The target is a plasmid stabilization protein from Alphaproteobacteria.

Target sequence: MNRIVRSALFKRQLLDITASYRERAGTAIALKFVDQIESSIGFIAATPLACAIYTQLEGKDFRKWGLKDFPVSVFFRLDESGTIILEALYAHRMDIGQRLPKDIE

Starting nanobody, numbered sequentially along the chain: EVKLVESGGGLVQPGGSLRLSCAASGSISDIQFMGWYRQTPGKQRDLVADIESSGDIEYGDSVKGRFTISRDNTKNTVYLQMNSLKPEDTAVYYCYGVDDDPQLYWGQGTQVTVSS

The two are predicted to dock like this:
Amino acid sequence: MNRIVRSALFKRQLLDITASYRERAGTAIALKFVDQIESSIGFIAATPLACAIYTQLEGKDFRKWGLKDFPVSVFFRLDESGTIILEALYAHRMDIGQRLPKDIE
Amino acid sequence: EVKLVESGGGLVQPGGSLRLSCAASGSISDIQFMGWYRQTPGKQRDLVADIESSGDIEYGDSVKGRFTISRDNTKNTVYLQMNSLKPEDTAVYYCYGVDDDPQLYWGQGTQVTVSS
């Protein structure tokens, strides 16, 4: 399995989205969300190149993996050493095209 | 790393009380929210109670008014006070926690049996 590094942005977004699900939809839904995030990270770690390239920023491929039951996607890149860097986590109603380049500067 | 250990289960008569504890190895302040699920044989698990680091609490409908969840940060421990116990409360009670990484942890479970 490839090494996983979580960016500070990814961790903050994950905490914020998890807290939002607990507040809006209750604990049961928040636990399902965290479980699917964990499963998604496991899939990314095992098969990162199976995840579609979402965009290219400054010569780097940013890949995307959408959760099965939530409108949220994990955005990551694979660096030269084979390390997977989880860069961001966005809900689908956000303007990801404008936010991702700004958030990772 | 957070590791969760439950204790306090046992056999009790209907109408009785039990207090469950869940001790986390490591700092409980790193836990975003923590609580209890229960598993009746052959059924899906259901939420019993949850407490967020902010102090916000959620209860399952079937235990509301009878069970109280609380947190003691100085002991890295969450408690579930179970009063007015009924036979339908018989289950394995599992502690869980979501930390700030985040990761989801489950305890090993403790049996609660309510029977005359």
């Amino acid at each position: 399995m490839n090494r996983i590094v979580r960016s500070a942005l990814f961790k903050r977004q994950l905490l914020d989205i998890t807290a939002s699900y607990r507040e809006r939809a209750g604990t049961a839904i928040a636990l399902k969300f965290v479980d699917q995030i964990e499963s998604s990270i496991g899939f990314i770690a095992a098969t990162p190149l199976a995840c579609a390239i979402y965009t290219q920023l400054e010569g780097k491929d940013f890949r995307k993996w959408g959760l099965k039951d939530f409108p949220v996607s994990v955005f990551f890149r694979l660096d030269e050493s084979g390390t997977i860097i989880l860069e961001a986590l966005y809900a689908h109603r956000m303007d990801i095209g404008q936010r991702l380049p700004k958030d990772i500067e | 790393e957070v590791k969760l250990v439950e204790s306090g289960g046992g056999l009790v008569q209907p109408g009785g009380s039990l207090r469950l504890s869940c001790a986390a190895s490591g700092s409980i302040s790193d836990i975003q929210f923590m609580g209890w699920y229960r598993q009746t044989p052959g059924k899906q698990r259901d939420l019993v109670a949850d407490i967020e680091s902010s102090g916000d609490i959620e209860y399952g409908d079937s235990v509301k008014g009878r069970f109280t969840i609380s947190r003691d940060n100085t002991k890295n421990t969450v408690y579930l006070q179970m009063n007015s116990l009924k036979p339908e409360d018989t289950a394995v009670y599992y502690c869980y926690g979501v930390d700030d990484d985040p990761q989801l942890y489950w305890g090993q479970g403790t049996q609660v049996t309510v029977s005359s």

Every structure and binding outcome here comes from computation, not from experiment.

## Mutant 1

What does E58Q, in the binder's CDR2, do?

Prediction: It is expected to improve binding, making this mutant the current lead. Like Glu58, Gln58 hydrogen-bonds to target Thr27, but it also lies against target Arg22 and bonds to its backbone. The amide probably helps because it can donate hydrogen bonds, which a carboxylate cannot.

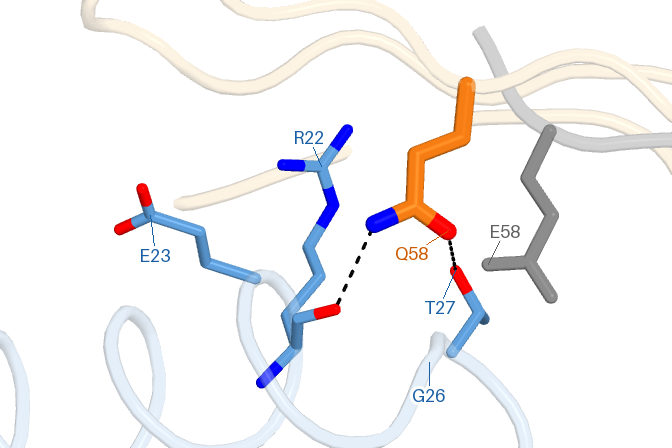
E58Q, with the old side chain gray, the new one orange, and target residues including Arg22 and Thr27 blue. Throughout, dashed lines are the polar contacts of just the one model drawn; only those that persist from model to model count as bonds in the text.

## Mutant 2

How does D100Y+P102K+L104N fare in CDR3?

Prediction: Predicted affinity is far lower. Binder Pro102 had rested against target Leu14, Val34 and Ile37, a nonpolar patch likely to suit lysine poorly. The mutant cannot be placed reliably, so its contacts are unknown.

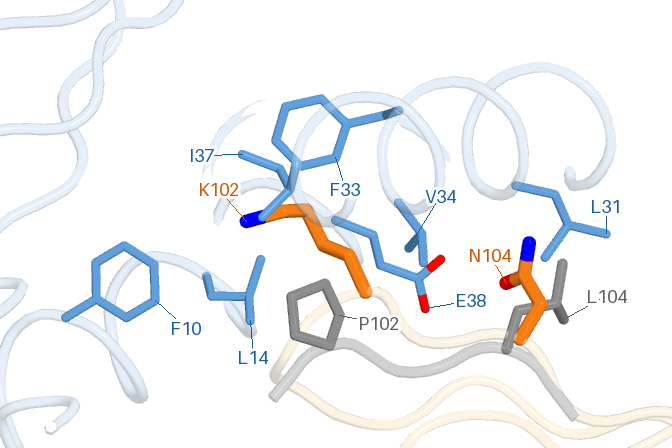
P102K+L104N overlaid on the earlier pose, near target Leu14, Val34 and Ile37.

## Mutant 3

What follows from D50R+P102I+L104M?

Prediction: A large predicted loss, with no dependable binding geometry. Binder Asp50 had formed a salt bridge with target Arg22 and a hydrogen bond with Thr27. Arginine here could repel Arg22, though the other substitutions may contribute.

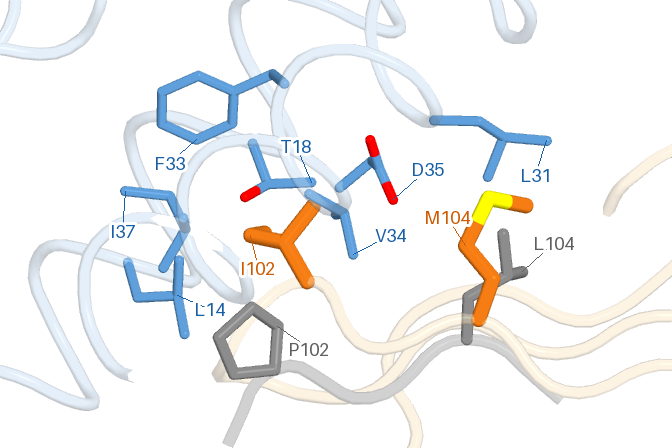
P102I+L104M overlaid on the earlier pose, near target Leu14, Leu31 and Val34.

## Mutant 4

How does E52A+D56S+D100N compare with the current lead?

Prediction: It is expected to be a stronger binder and takes over as lead. Two salt bridges to target Arg22 disappear, but binder Ser56 hydrogen-bonds to Arg22 and Glu23. Binder Asn100 bonds to the target backbone at Lys11 and Leu15, while Gln32 loses its bond to Leu15. Less negative charge near Glu23 may help, although no substitution is tested alone.

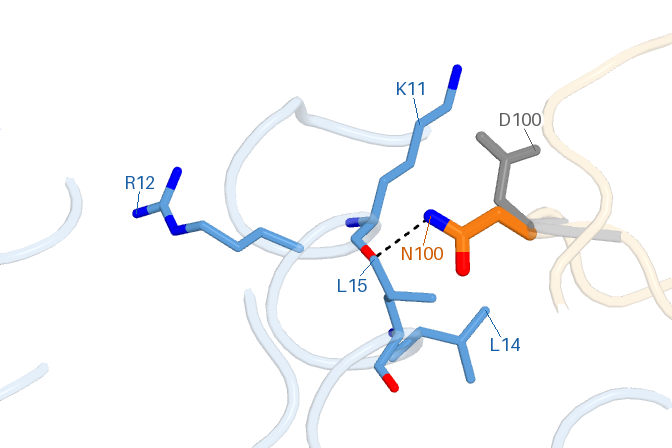
D100N beside target Lys11 and Leu15.

## Mutant 5

What is the effect of F33L+Y96Q+P102V?

Prediction: The combination is predicted to be very damaging. Binder Phe33 had covered target Thr18, Arg22 and Leu31; leucine keeps only Arg22. Binder Gln96 scarcely reaches Leu31, where tyrosine had packed. Losing both rings may outweigh the new contacts of binder Val102 with target Leu15 and Thr18.

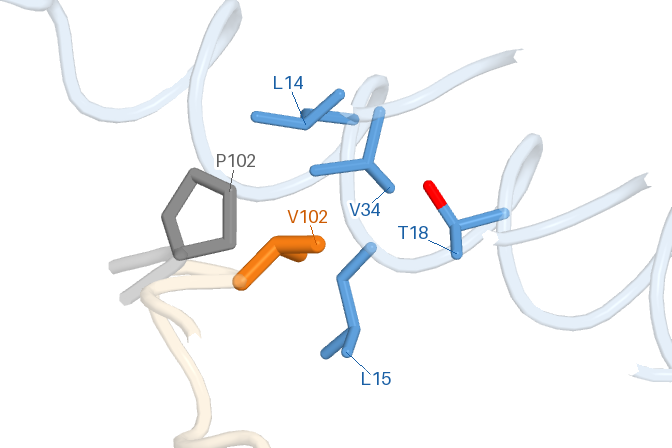
P102V near target Leu14, Leu15, Thr18 and Val34, with the old binder overlaid on the new pose.

## Mutant 6

What happens with Y96I+P102R+L104P?

Prediction: Predicted affinity is much lower, and no reliable pose emerges. Plausible causes are removing the binder's Tyr96 ring from target Leu31, bringing a charge to the nonpolar patch, and constraining CDR3 with a new proline.

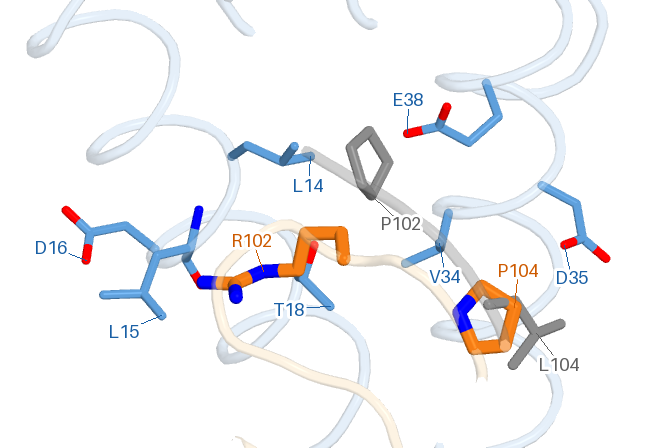
P102R+L104P near target Leu14, Val34 and Glu38.

## Mutant 7

What does Y96W do alone?

Prediction: It is predicted to be tolerated, with little change, so the current lead keeps Tyr96. Tryptophan still meets target Leu31 and adds Thr27, but binder Phe33 loses its Leu31 contact. Such gains and losses appear to cancel.

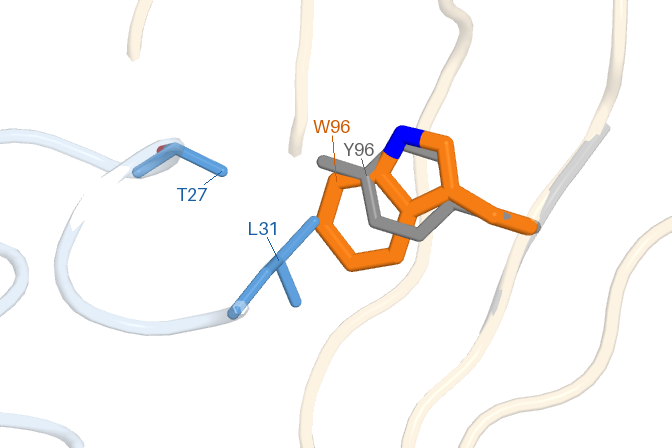
Y96W beside target Thr27 and Leu31.

## Mutant 8

How does F33T+D101G+L104V fare?

Prediction: This is expected to be a far weaker binder. Its Thr33 only grazes target Arg22, giving up the ring's broad packing. Binder Gly101 retains a backbone hydrogen bond to target Arg6 but loses aspartate's salt bridge and packing. Either loss could matter.

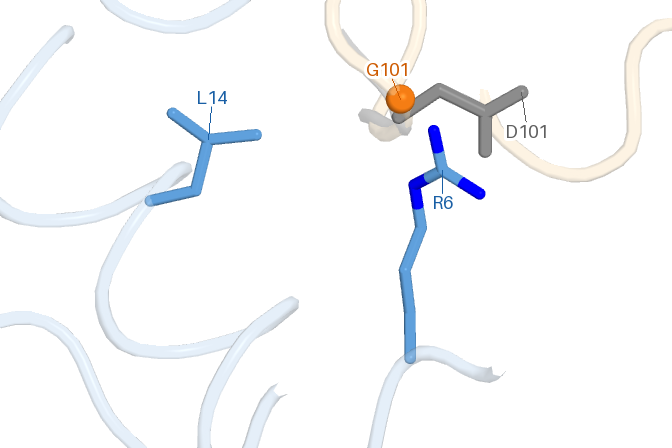
D101G with target Arg6 and Leu14.

## Mutant 9

What comes of D101E+P102V+Q103F?

Prediction: A predicted gain, and all three substitutions carry forward. Binder Val102 keeps proline's contacts with target Leu14 and Val34 and trades Ile37 for Leu15 and Thr18. Binder Phe103 lies against target Arg6, replacing a hydrogen bond to Glu38, while Glu101 holds Arg6 only through its own backbone. Framework Trp106 now meets target Leu31. Better packing may outweigh the lost polar contacts.

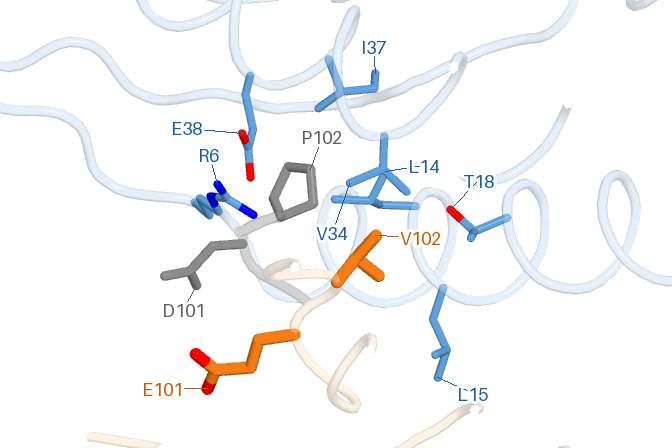
D101E+P102V with target Arg6, Leu14, Leu15, Thr18 and Val34.

## Mutant 10

How does D50Y+V98T+V102I compare with the current lead?

Prediction: It is predicted to impair binding severely, leaving the pose uncertain. Tyrosine cannot reproduce the salt bridge from binder Asp50 to target Arg22, a plausible cause, though the two CDR3 substitutions cannot be excluded.

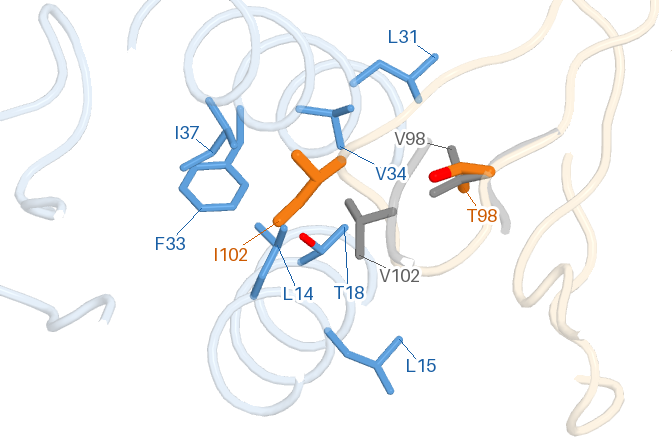
V98T+V102I overlaid on the earlier pose, near target Leu14, Leu31 and Val34.

## Mutant 11

What is the effect of F33E+I51A+F103Q?

Prediction: Predicted affinity is far lower. Binder Glu33 forms a salt bridge with target Arg22 but abandons Thr18 and Leu31. Binder Gln103 hydrogen-bonds to target Arg6 instead of packing there, and position 51 had little contact to lose. The new polar bonds seem a poor exchange for aromatic packing.

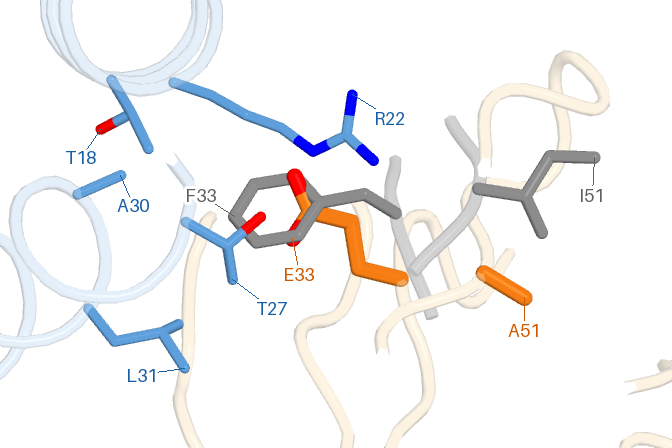
F33E+I51A near target Thr18, Arg22 and Leu31.

## Mutant 12

What happens with D50Y+V102L+F103W?

Prediction: A large predicted loss, without a trustworthy model of the complex. The binder again lacks Asp50 to pair with target Arg22. The larger side chains at 102 and 103 might also crowd the interface.

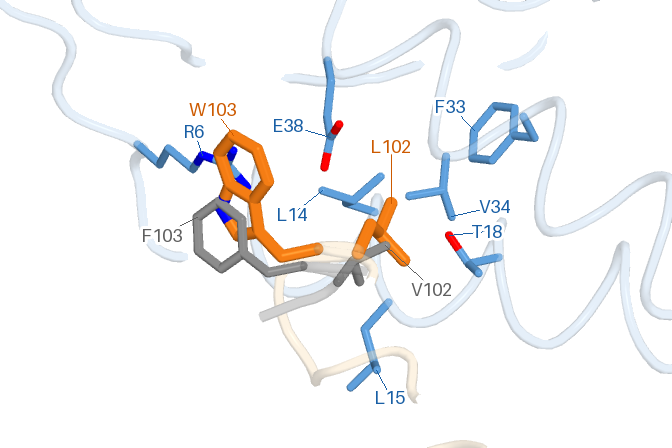
V102L+F103W overlaid on the earlier pose, near target Arg6, Leu14 and Val34.

## Mutant 13

What does F33E+S56G+N100Q do?

Prediction: A much weaker binder is expected, and its placement is unresolved. Glutamate puts a charge where binder Phe33 met target Leu31, and glycine removes the Ser56 hydroxyl near target Arg22 and Glu23. Both could be costly.

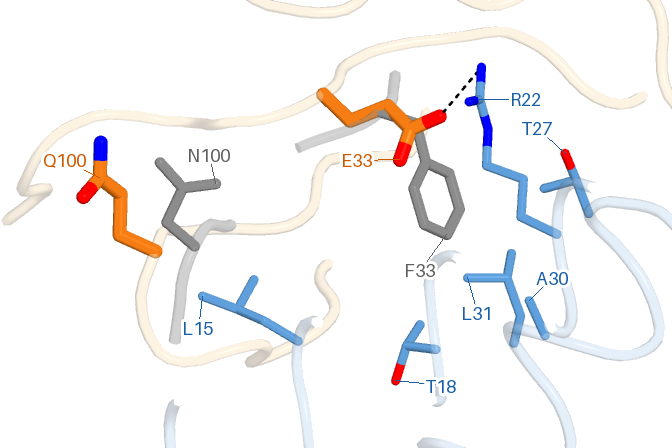
F33E+N100Q near target Leu15, Arg22 and Leu31.

## Mutant 14

How does S29V+I31F+Q32H fare in CDR1?

Prediction: Predicted affinity is essentially unchanged, and the current lead stays. Binder positions 29 and 31 make no lasting target contact before or after. His32 keeps glutamine's contact with target Leu15 and adds Ala19, apparently to little effect.

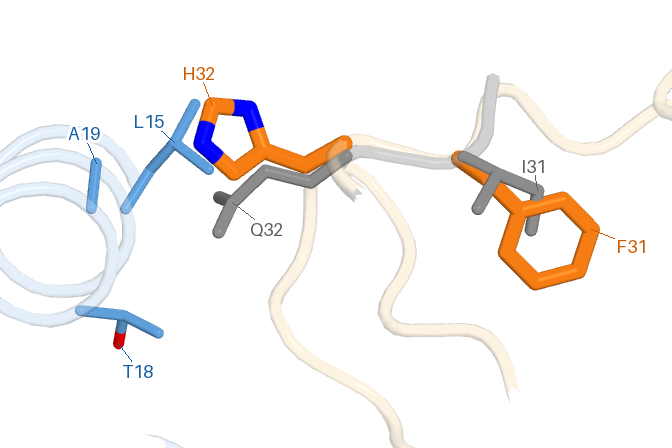
I31F+Q32H with target Leu15, Thr18 and Ala19.

## Mutant 15

What follows from A52P+Y96N+V102I?

Prediction: The set is predicted to impair binding. Binder Ile102 touches the same residues as valine, and Pro52 settles against target Arg22, although Ser56 loses a hydrogen bond there. Binder Asn96 gives up most of tyrosine's contact with target Thr27 and Leu31, perhaps the main cost.

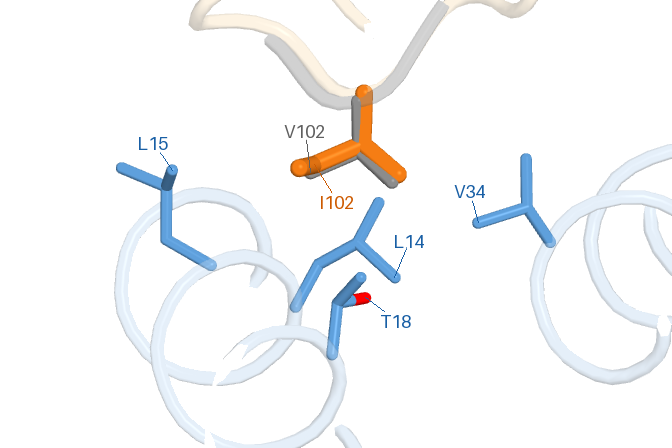
V102I among target Leu14, Leu15, Thr18 and Val34.

## Mutant 16

What comes of D50L+S56H+F103K?

Prediction: It is predicted to be highly damaging, with no credible pose. The binder loses the Asp50 and Ser56 side chains that engaged target Arg22, and its Lys103 could be repelled by target Arg6.

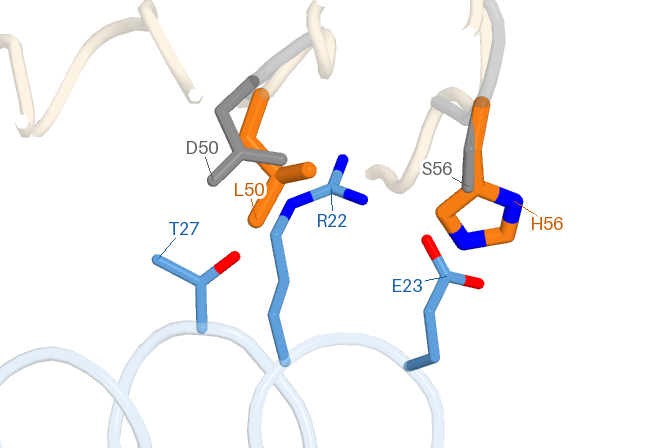
D50L+S56H overlaid on the earlier pose, near target Arg22, Glu23 and Thr27.

## Mutant 17

What does V98F do alone?

Prediction: Predicted affinity is much lower. Binder Val98 only brushed target Leu31, whereas phenylalanine reaches Leu15, Thr18 and Val34. However, binder Val102 loses target Thr18, Tyr96 loses Thr27, and Glu101 loses its bond to Arg6 while pairing with Lys11. The ring probably competes for space that Val102 already fills, shifting the loop.

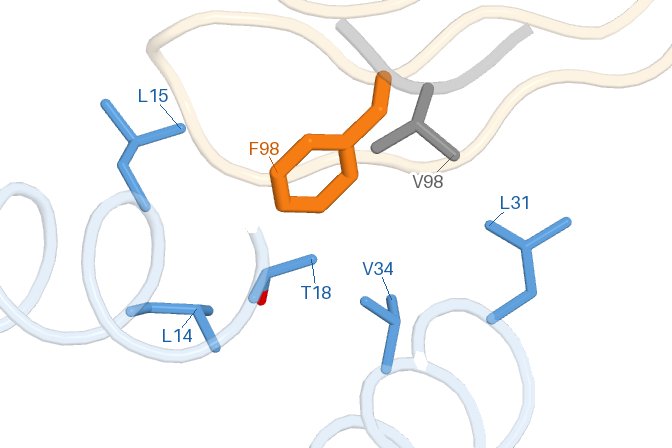
V98F near target Leu15, Thr18, Leu31 and Val34.

## Mutant 18

How does Q32L+F33Y+D50H fare?

Prediction: A large predicted loss, with a pose too uncertain to read contacts from. Histidine lacks the negative charge that binder Asp50 offered target Arg22, and the hydroxyl added at binder position 33 may fit poorly.

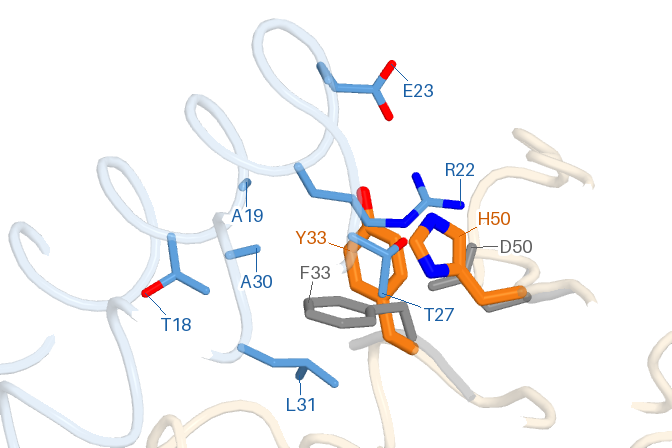
F33Y+D50H near target Thr18, Arg22, Thr27 and Leu31.

## What the predictions favor

The best design is mutant 9, which carries E52A+D56S+E58Q+D100N+D101E+P102V+Q103F and is expected to be a far stronger binder than the starting nanobody.

Final sequence: EVKLVESGGGLVQPGGSLRLSCAASGSISDIQFMGWYRQTPGKQRDLVADIASSGSIQYGDSVKGRFTISRDNTKNTVYLQMNSLKPEDTAVYYCYGVDNEVFLYWGQGTQVTVSS

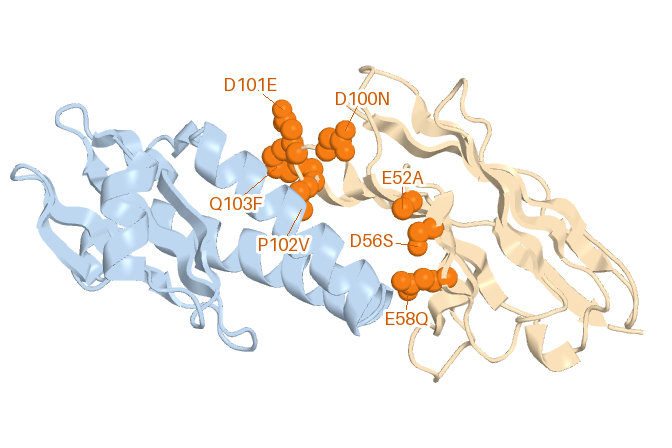
The final complex, target pale blue and binder pale orange, with side chains that differ from the start as orange spheres.

Around target Arg22, Glu23 and Thr27, the predictions favor one acid, binder Asp50, supported by neutral hydrogen-bonding side chains, Ser56 and Gln58. Only Gln58 is shown to be advantageous in isolation.

Against target Leu31, they favor aromatic rings: binder Phe33 and either tyrosine or tryptophan at 96, alongside framework Tyr37 and Trp106. The target patch of Leu14, Leu15, Thr18 and Val34 suits a compact nonpolar residue such as binder Val102, with neighboring Phe103 against target Arg6.

They argue against a bulky ring at binder position 98. Replacing Asp50 or Phe33, removing the ring at 96, and placing a positive charge at 102 also look unfavorable, though these were seen only in combination with other substitutions.